Engineer: The target is a DUF4174 domain-containing protein from Algoriphagus, possibly just one domain of it: MKLFIIFAFMLISIPFSKKQLNDFKWENRLIVTFDIPKNYFESVNPSDLKERKLLFFAFESGNLINSNFKGEIDQSEFLKLHEKYGSEYFLIGLDGGIKSMGQSKDFSLEKLIKQIDSMPMRQSELKKKTDGIK

The starting binder is a nanobody: QVQLVESGGGLVQAGASLRLSCAASGSISTSGMSWMGWYRQAPGKQRELVAAILLGNGGTNYADSVKGRFTISRDRAKNMVYLQMNSLKPEDTAVYYCNFIDLSNLDEPDSWGQGTQVTVSS

Folding the sequences together gives this model.
Amino acid sequence: MKLFIIFAFMLISIPFSKKQLNDFKWENRLIVTFDIPKNYFESVNPSDLKERKLLFFAFESGNLINSNFKGEIDQSEFLKLHEKYGSEYFLIGLDGGIKSMGQSKDFSLEKLIKQIDSMPMRQSELKKKTDGIK
Amino acid sequence: QVQLVESGGGLVQAGASLRLSCAASGSISTSGMSWMGWYRQAPGKQRELVAAILLGNGGTNYADSVKGRFTISRDRAKNMVYLQMNSLKPEDTAVYYCNFIDLSNLDEPDSWGQGTQVTVSS
């Protein structure tokens, strides 16, 4: 009977986890920004963000101040991007890789969307959509 | 699901004005990430953004080709969105679609109206 108590205890102790950067792999493309105006997404066609499954995370002074993601994230892991590279923006692809980064003066969401569209993974998505292949 | 009904399209001469209306009904999120907007599609072309308005704070986004000529507005109480189209050109000829997008729900399909034809003769 001790074995059943151990299994029940293990099930009860499974917590809701905050999303890590790696948890978005193969689900979403990410834009992570630090000290860039939080409403930069307003300057682009909203359909372009949704079609590309693009999440944005705007940090200001080390705090997440705006996002279209409804869940919770491990903010310290996201802040490590800024600490490690010193960049104020990051484009993270579906494979979890940093595809672009730089400083605020060079930030353009329109340019990052165009960069996404040139990537092989995005081209494959567009082909499946037009060909009806699931 | 949000249902959208457009009205106000028609045939006009170049330089004239039209006002498009979009009535929205159903479960409309008023979150800071919900947009209503107008897209257009001319024959043989891809559908393109014309104007969009963020339902939360009223922020607007216009295509460069319509800036200064077109104005998007909303009536919150009636769930209506309007597109005032001034100084119409033959290049504005297209089917105009109303659209609803919730950026906080990337997995749900966008909502689209059936479209209203706008034809601008030279």

How does it sit?

Analyst: Every structure and binding outcome here comes from prediction, without measurement. Numbering runs sequentially along each chain. The binder's CDR1 covers target Phe41 and Phe56, while CDR2 and the framework meet the target from Phe41 to Ser47. CDR3 surrounds target Lys50 and reaches Lys53, Asn68 and Lys70.

Engineer: With this binder as the template, the first trial swaps serine 104 to glycine and proline 109 to valine, both in CDR3.

Analyst: Ser104 rests against target Lys70, and Pro109 only grazes Lys50. Computed binding goes down sharply, with no reliable pose. Both swaps free the backbone, which may loosen the loop.

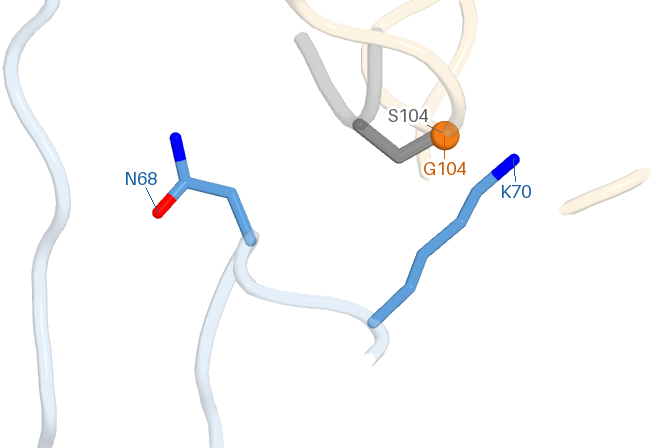
Serine 104 to glycine, overlaid on the template's pose near Asn68 and Lys70, with old side chains gray, new ones orange and target residues blue. In every panel, a dashed line is a polar contact in that particular model; the text counts only contacts that most of the models share.

Engineer: What about leucine 106 to isoleucine with aspartate 110 to asparagine?

Analyst: In CDR3, Leu106 contacts target Lys50, Lys53 and Leu55, and Asp110 forms a salt bridge with Lys50. Computed binding goes far down, and the placement becomes uncertain. Losing the charge pair could matter, as could isoleucine's different branching.

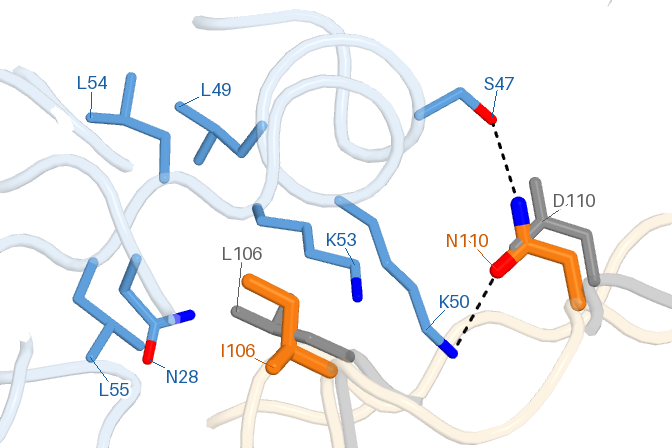
Leucine 106 to isoleucine and aspartate 110 to asparagine, with target Lys50, Lys53 and Leu55.

Engineer: And leucine 54 to alanine with aspartate 107 to lysine?

Analyst: CDR2's Leu54 lies against target Phe41 and Glu42, while CDR3's Asp107 pairs with target Lys53. The swaps send computed binding steeply down, leaving no dependable pose. Replacing an attraction with two facing lysines is a plausible cause.

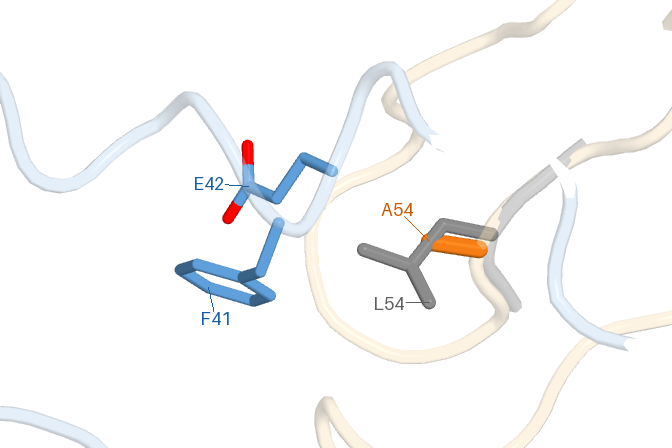
Leucine 54 to alanine, with target Phe41 and Glu42.

Engineer: How do leucine 103 to methionine and leucine 106 to proline fare?

Analyst: Leu103 in CDR3 touches target Pro46, Leu49 and Lys50, and its backbone hydrogen-bonds to Asn68. Leu106 meets target Lys50, Lys53 and Leu55. Computed binding goes down heavily, with no clear docking. Both leucines' packing may be disturbed, and proline could bend the loop.

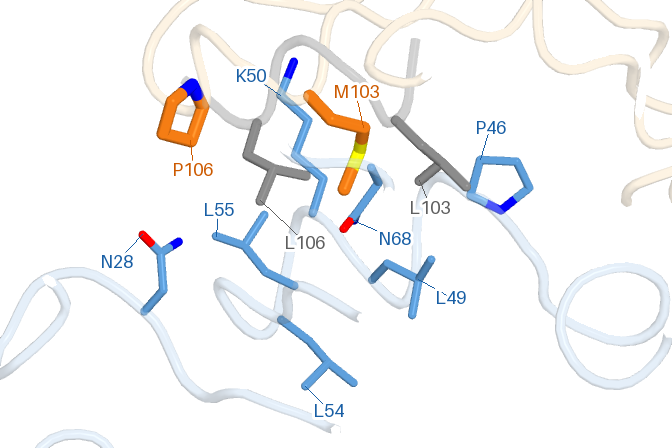
Leucine 103 to methionine and leucine 106 to proline, with target Leu49, Lys50 and Leu55.

Engineer: What about methionine 33 to phenylalanine with serine 104 to histidine?

Analyst: CDR1's Met33 contacts target Phe41, Phe56 and Asn68, and Ser104 contacts Lys70. Computed binding goes up, making this the template. Phe33 adds target Asn66 and Ser67, His104 adds Asn68, and binder Tyr39 and Asn105 gain hydrogen bonds to target Ser47 and Lys70, respectively. The rings probably fill this partly aromatic patch better, though neither swap can take sole credit.

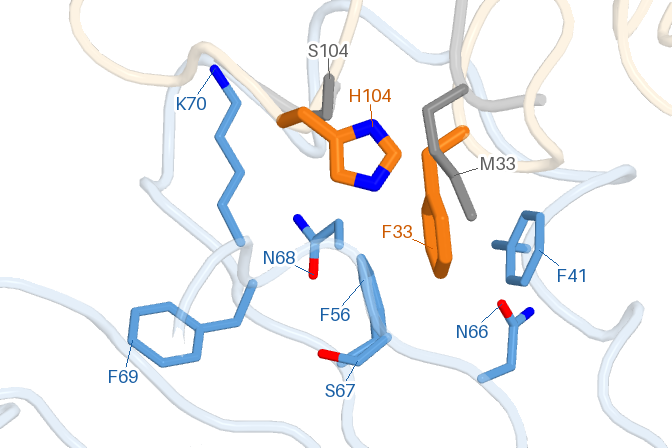
Methionine 33 to phenylalanine and serine 104 to histidine, with target Phe41, Phe56, Asn68 and Lys70.

Engineer: And asparagine 57 to aspartate with glutamate 108 to proline?

Analyst: CDR2's Asn57 hydrogen-bonds to target Glu42, as the backbone of CDR3's Glu108 does to Lys50. Computed binding goes a long way down, and no pose is convincing. Aspartate may repel Glu42, and proline may distort the backbone beside Lys50.

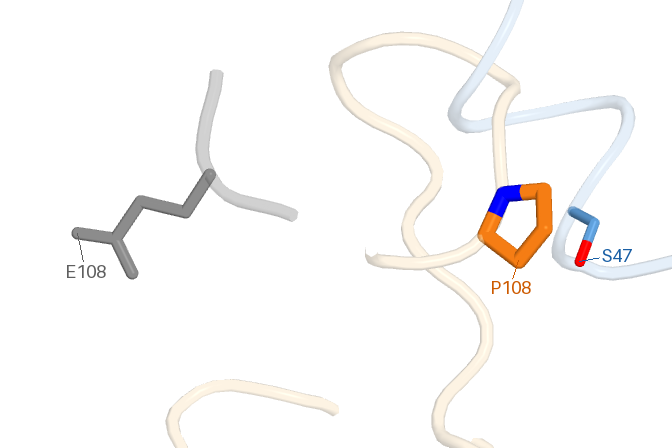
Glutamate 108 to proline, overlaid on the template's pose near target Ser47.

Engineer: How about leucine 103 to aspartate and histidine 104 to isoleucine?

Analyst: Leu103 now nestles against target Leu49, Lys50 and Asn68, and His104 against Asn68 and Lys70. Down goes computed binding, by a wide margin, with no settled placement. Burying a charge beside target Leu49 is probably costly, and the ring is lost too.

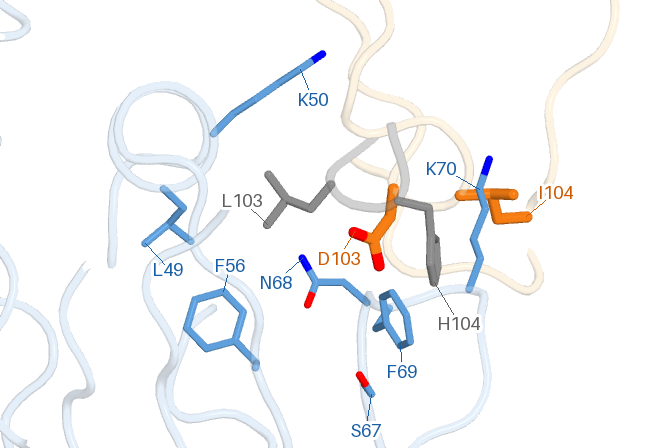
Leucine 103 to aspartate and histidine 104 to isoleucine, overlaid on the template's pose near target Leu49, Asn68 and Lys70.

Engineer: In CDR2, what do glycine 59 to glutamate and asparagine 61 to arginine do?

Analyst: Gly59 brushes target Glu42. Asn61 touches target Ser43 and hydrogen-bonds to the Val44 backbone. Computed binding goes down sharply, without a trustworthy pose. Two long side chains may crowd this stretch, one bringing a like charge toward Glu42.

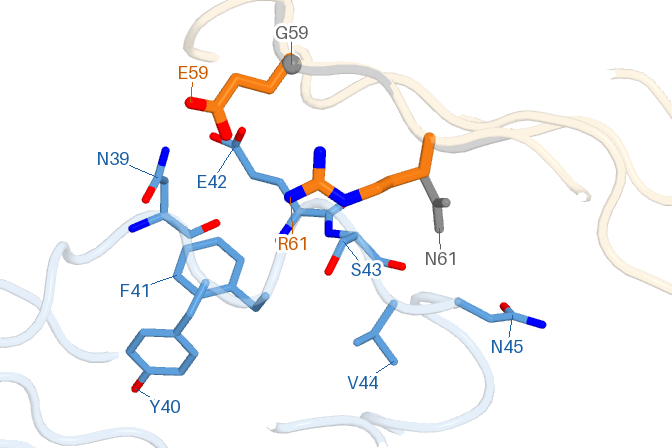
Glycine 59 to glutamate and asparagine 61 to arginine, overlaid on the template's pose near target Glu42, Ser43 and Val44.

Engineer: And leucine 103 to isoleucine with histidine 104 to phenylalanine?

Analyst: Between them, the old residues cover target Leu49, Lys50, Asn68 and Lys70. Computed binding goes far down, and docking is unresolved. The swaps look mild, but leucine's exact shape or histidine's polarity may matter.

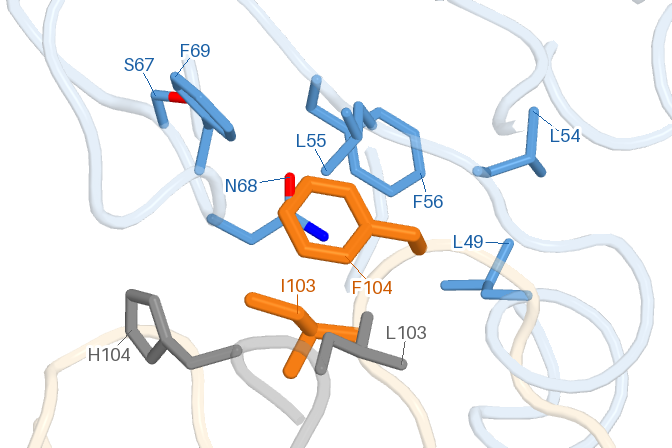
Leucine 103 to isoleucine and histidine 104 to phenylalanine, overlaid on the template's pose near target Leu49, Phe56 and Asn68.

Engineer: What about leucine 54 to isoleucine with asparagine 105 to arginine?

Analyst: Leu54 now touches only target Glu42. CDR3's Asn105 hydrogen-bonds to target Lys70 and, through its backbone, Lys50. The pair takes computed binding steeply down, with no credible pose. Arginine may be repelled by those lysines.

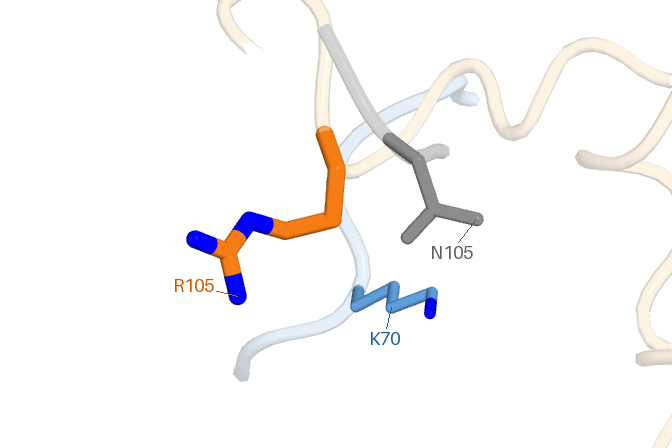
Asparagine 105 to arginine, with target Lys70.

Engineer: And phenylalanine 33 to methionine with aspartate 107 to phenylalanine?

Analyst: Phe33 spans target Phe41, Phe56 and Asn66 through Asn68, while Asp107 bridges to Lys53. Computed binding goes down heavily, leaving the placement unclear. Methionine docks in the starting design, so losing the aspartate is the likelier cause.

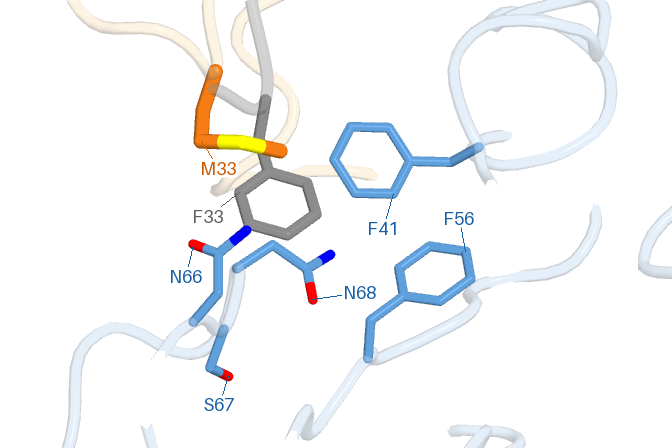
Phenylalanine 33 to methionine, overlaid on the template's pose near target Phe41, Phe56 and Asn68.

Engineer: How do phenylalanine 33 to isoleucine and histidine 104 to serine fare?

Analyst: Both rings touch target Asn68, with Phe33 also against Phe41 and Phe56, and His104 against Lys70. Computed binding goes a long way down, with no firm pose. Serine docks in the starting design, suggesting that isoleucine fits the aromatic patch poorly.

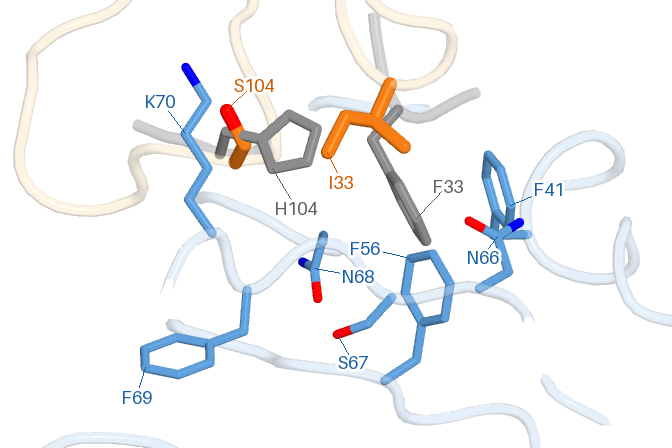
Phenylalanine 33 to isoleucine and histidine 104 to serine, with target Phe41, Phe56, Asn68 and Lys70.

Engineer: What about leucine 54 to asparagine with asparagine 57 to arginine?

Analyst: Both meet target Glu42, Leu54 by packing and Asn57 by a hydrogen bond. Computed binding goes up, and this becomes the template. Asn54 has no consistent target contact, while Arg57 lies against target Asn39 and the like-charged Lys38. These contacts don't readily explain the gain.

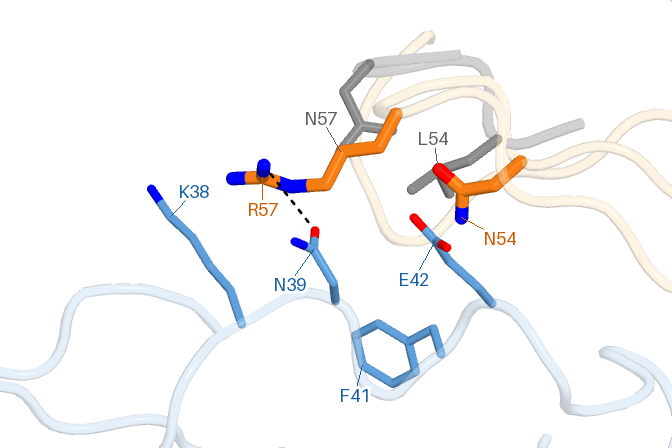
Leucine 54 to asparagine and asparagine 57 to arginine, with target Lys38, Asn39 and Glu42.

Engineer: And asparagine 61 to proline alone?

Analyst: Asn61 now just rests on target Val44. Up goes computed binding, so the template takes the swap. Pro61 contacts target Ser43, Val44 and Asn45, and binder Tyr39 regains packing against Ser47. The compact ring probably fits this stretch closely and may stiffen CDR2.

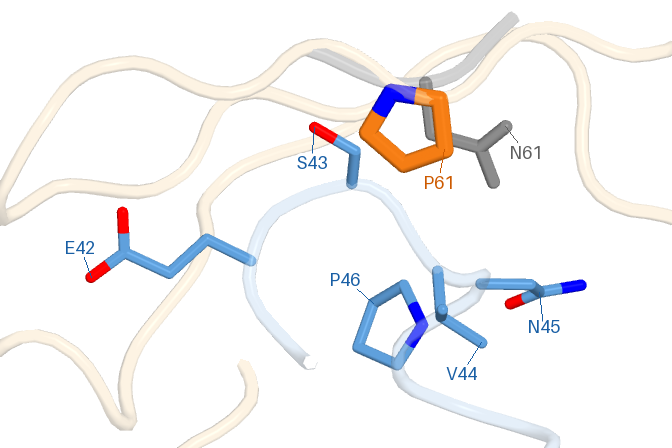
Asparagine 61 to proline, with target Ser43, Val44 and Asn45.

Engineer: How about arginine 57 to asparagine with leucine 103 to phenylalanine?

Analyst: Arg57 now lies along target Asn39 and Glu42, and Leu103 against Leu49, Lys50 and Asn68. Computed binding goes down sharply, with no reliable docking. Earlier templates accommodate Asn57, so a poorly fitting ring at 103 is the stronger suspect.

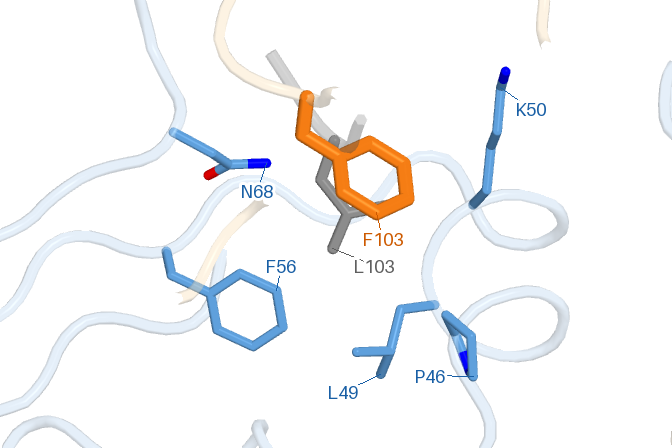
Leucine 103 to phenylalanine, overlaid on the template's pose near target Leu49, Lys50 and Asn68.

Engineer: And alanine 52 to glutamine with asparagine 105 to phenylalanine?

Analyst: CDR2's Ala52 touches target Pro46, and Asn105 hydrogen-bonds to Lys50 and Lys70. Computed binding goes down. Gln52 still meets Pro46 and Phe105 leans on Lys70, but both hydrogen bonds disappear, along with some packing by binder Tyr39, Pro61 and Asp110. Those losses probably contribute.

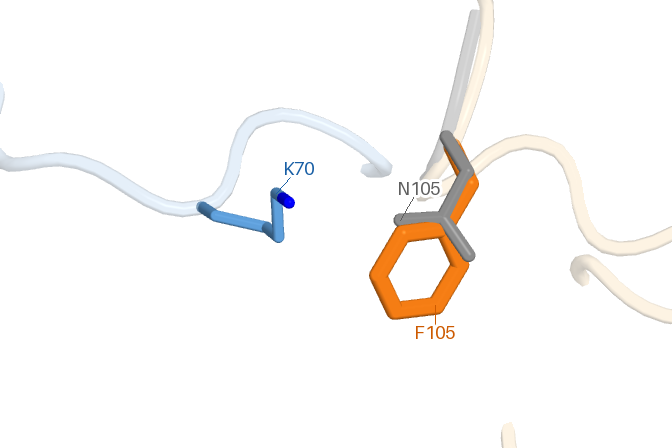
Asparagine 105 to phenylalanine, with target Lys70.

Engineer: Which design comes out best?

Analyst: The template carrying Phe33, Asn54, Arg57, Pro61 and His104: QVQLVESGGGLVQAGASLRLSCAASGSISTSGFSWMGWYRQAPGKQRELVAAINLGRGGTPYADSVKGRFTISRDRAKNMVYLQMNSLKPEDTAVYYCNFIDLHNLDEPDSWGQGTQVTVSS

Its computed binding is far above the start's, and its predicted interface is confident.

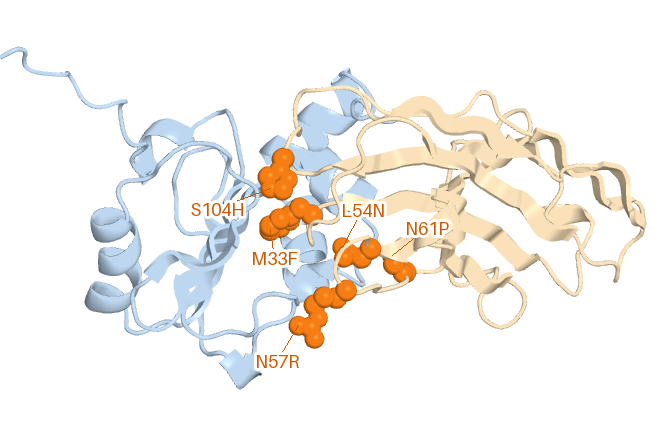
The whole final complex, target pale blue and binder pale orange, with side chains that differ from the start as orange spheres.

Engineer: What does this target want from a binder?

Analyst: The predictions favor aromatic Phe33 and Trp35 around target Phe41, Tyr39 hydrogen-bonding to target Asn45 and Ser47, and compact Pro61 against target Ser43 through Asn45. Polar Asn54 and Arg57 are favored together beside target Glu42. In CDR3, they favor leucines at 103 and 106 and acidic Asp110 around target Lys50, with polar His104 and Asn105 toward Lys70. Asp107 seems worth keeping, although it ends up near like-charged target Glu27 without its salt bridge.

Most swaps come in pairs, so individual blame is tentative. Still, the predictions argue against replacing either CDR3 leucine, altering that loop's backbone flexibility, adding acids near target Glu42, or pointing positive charges at the target lysines that CDR3 holds.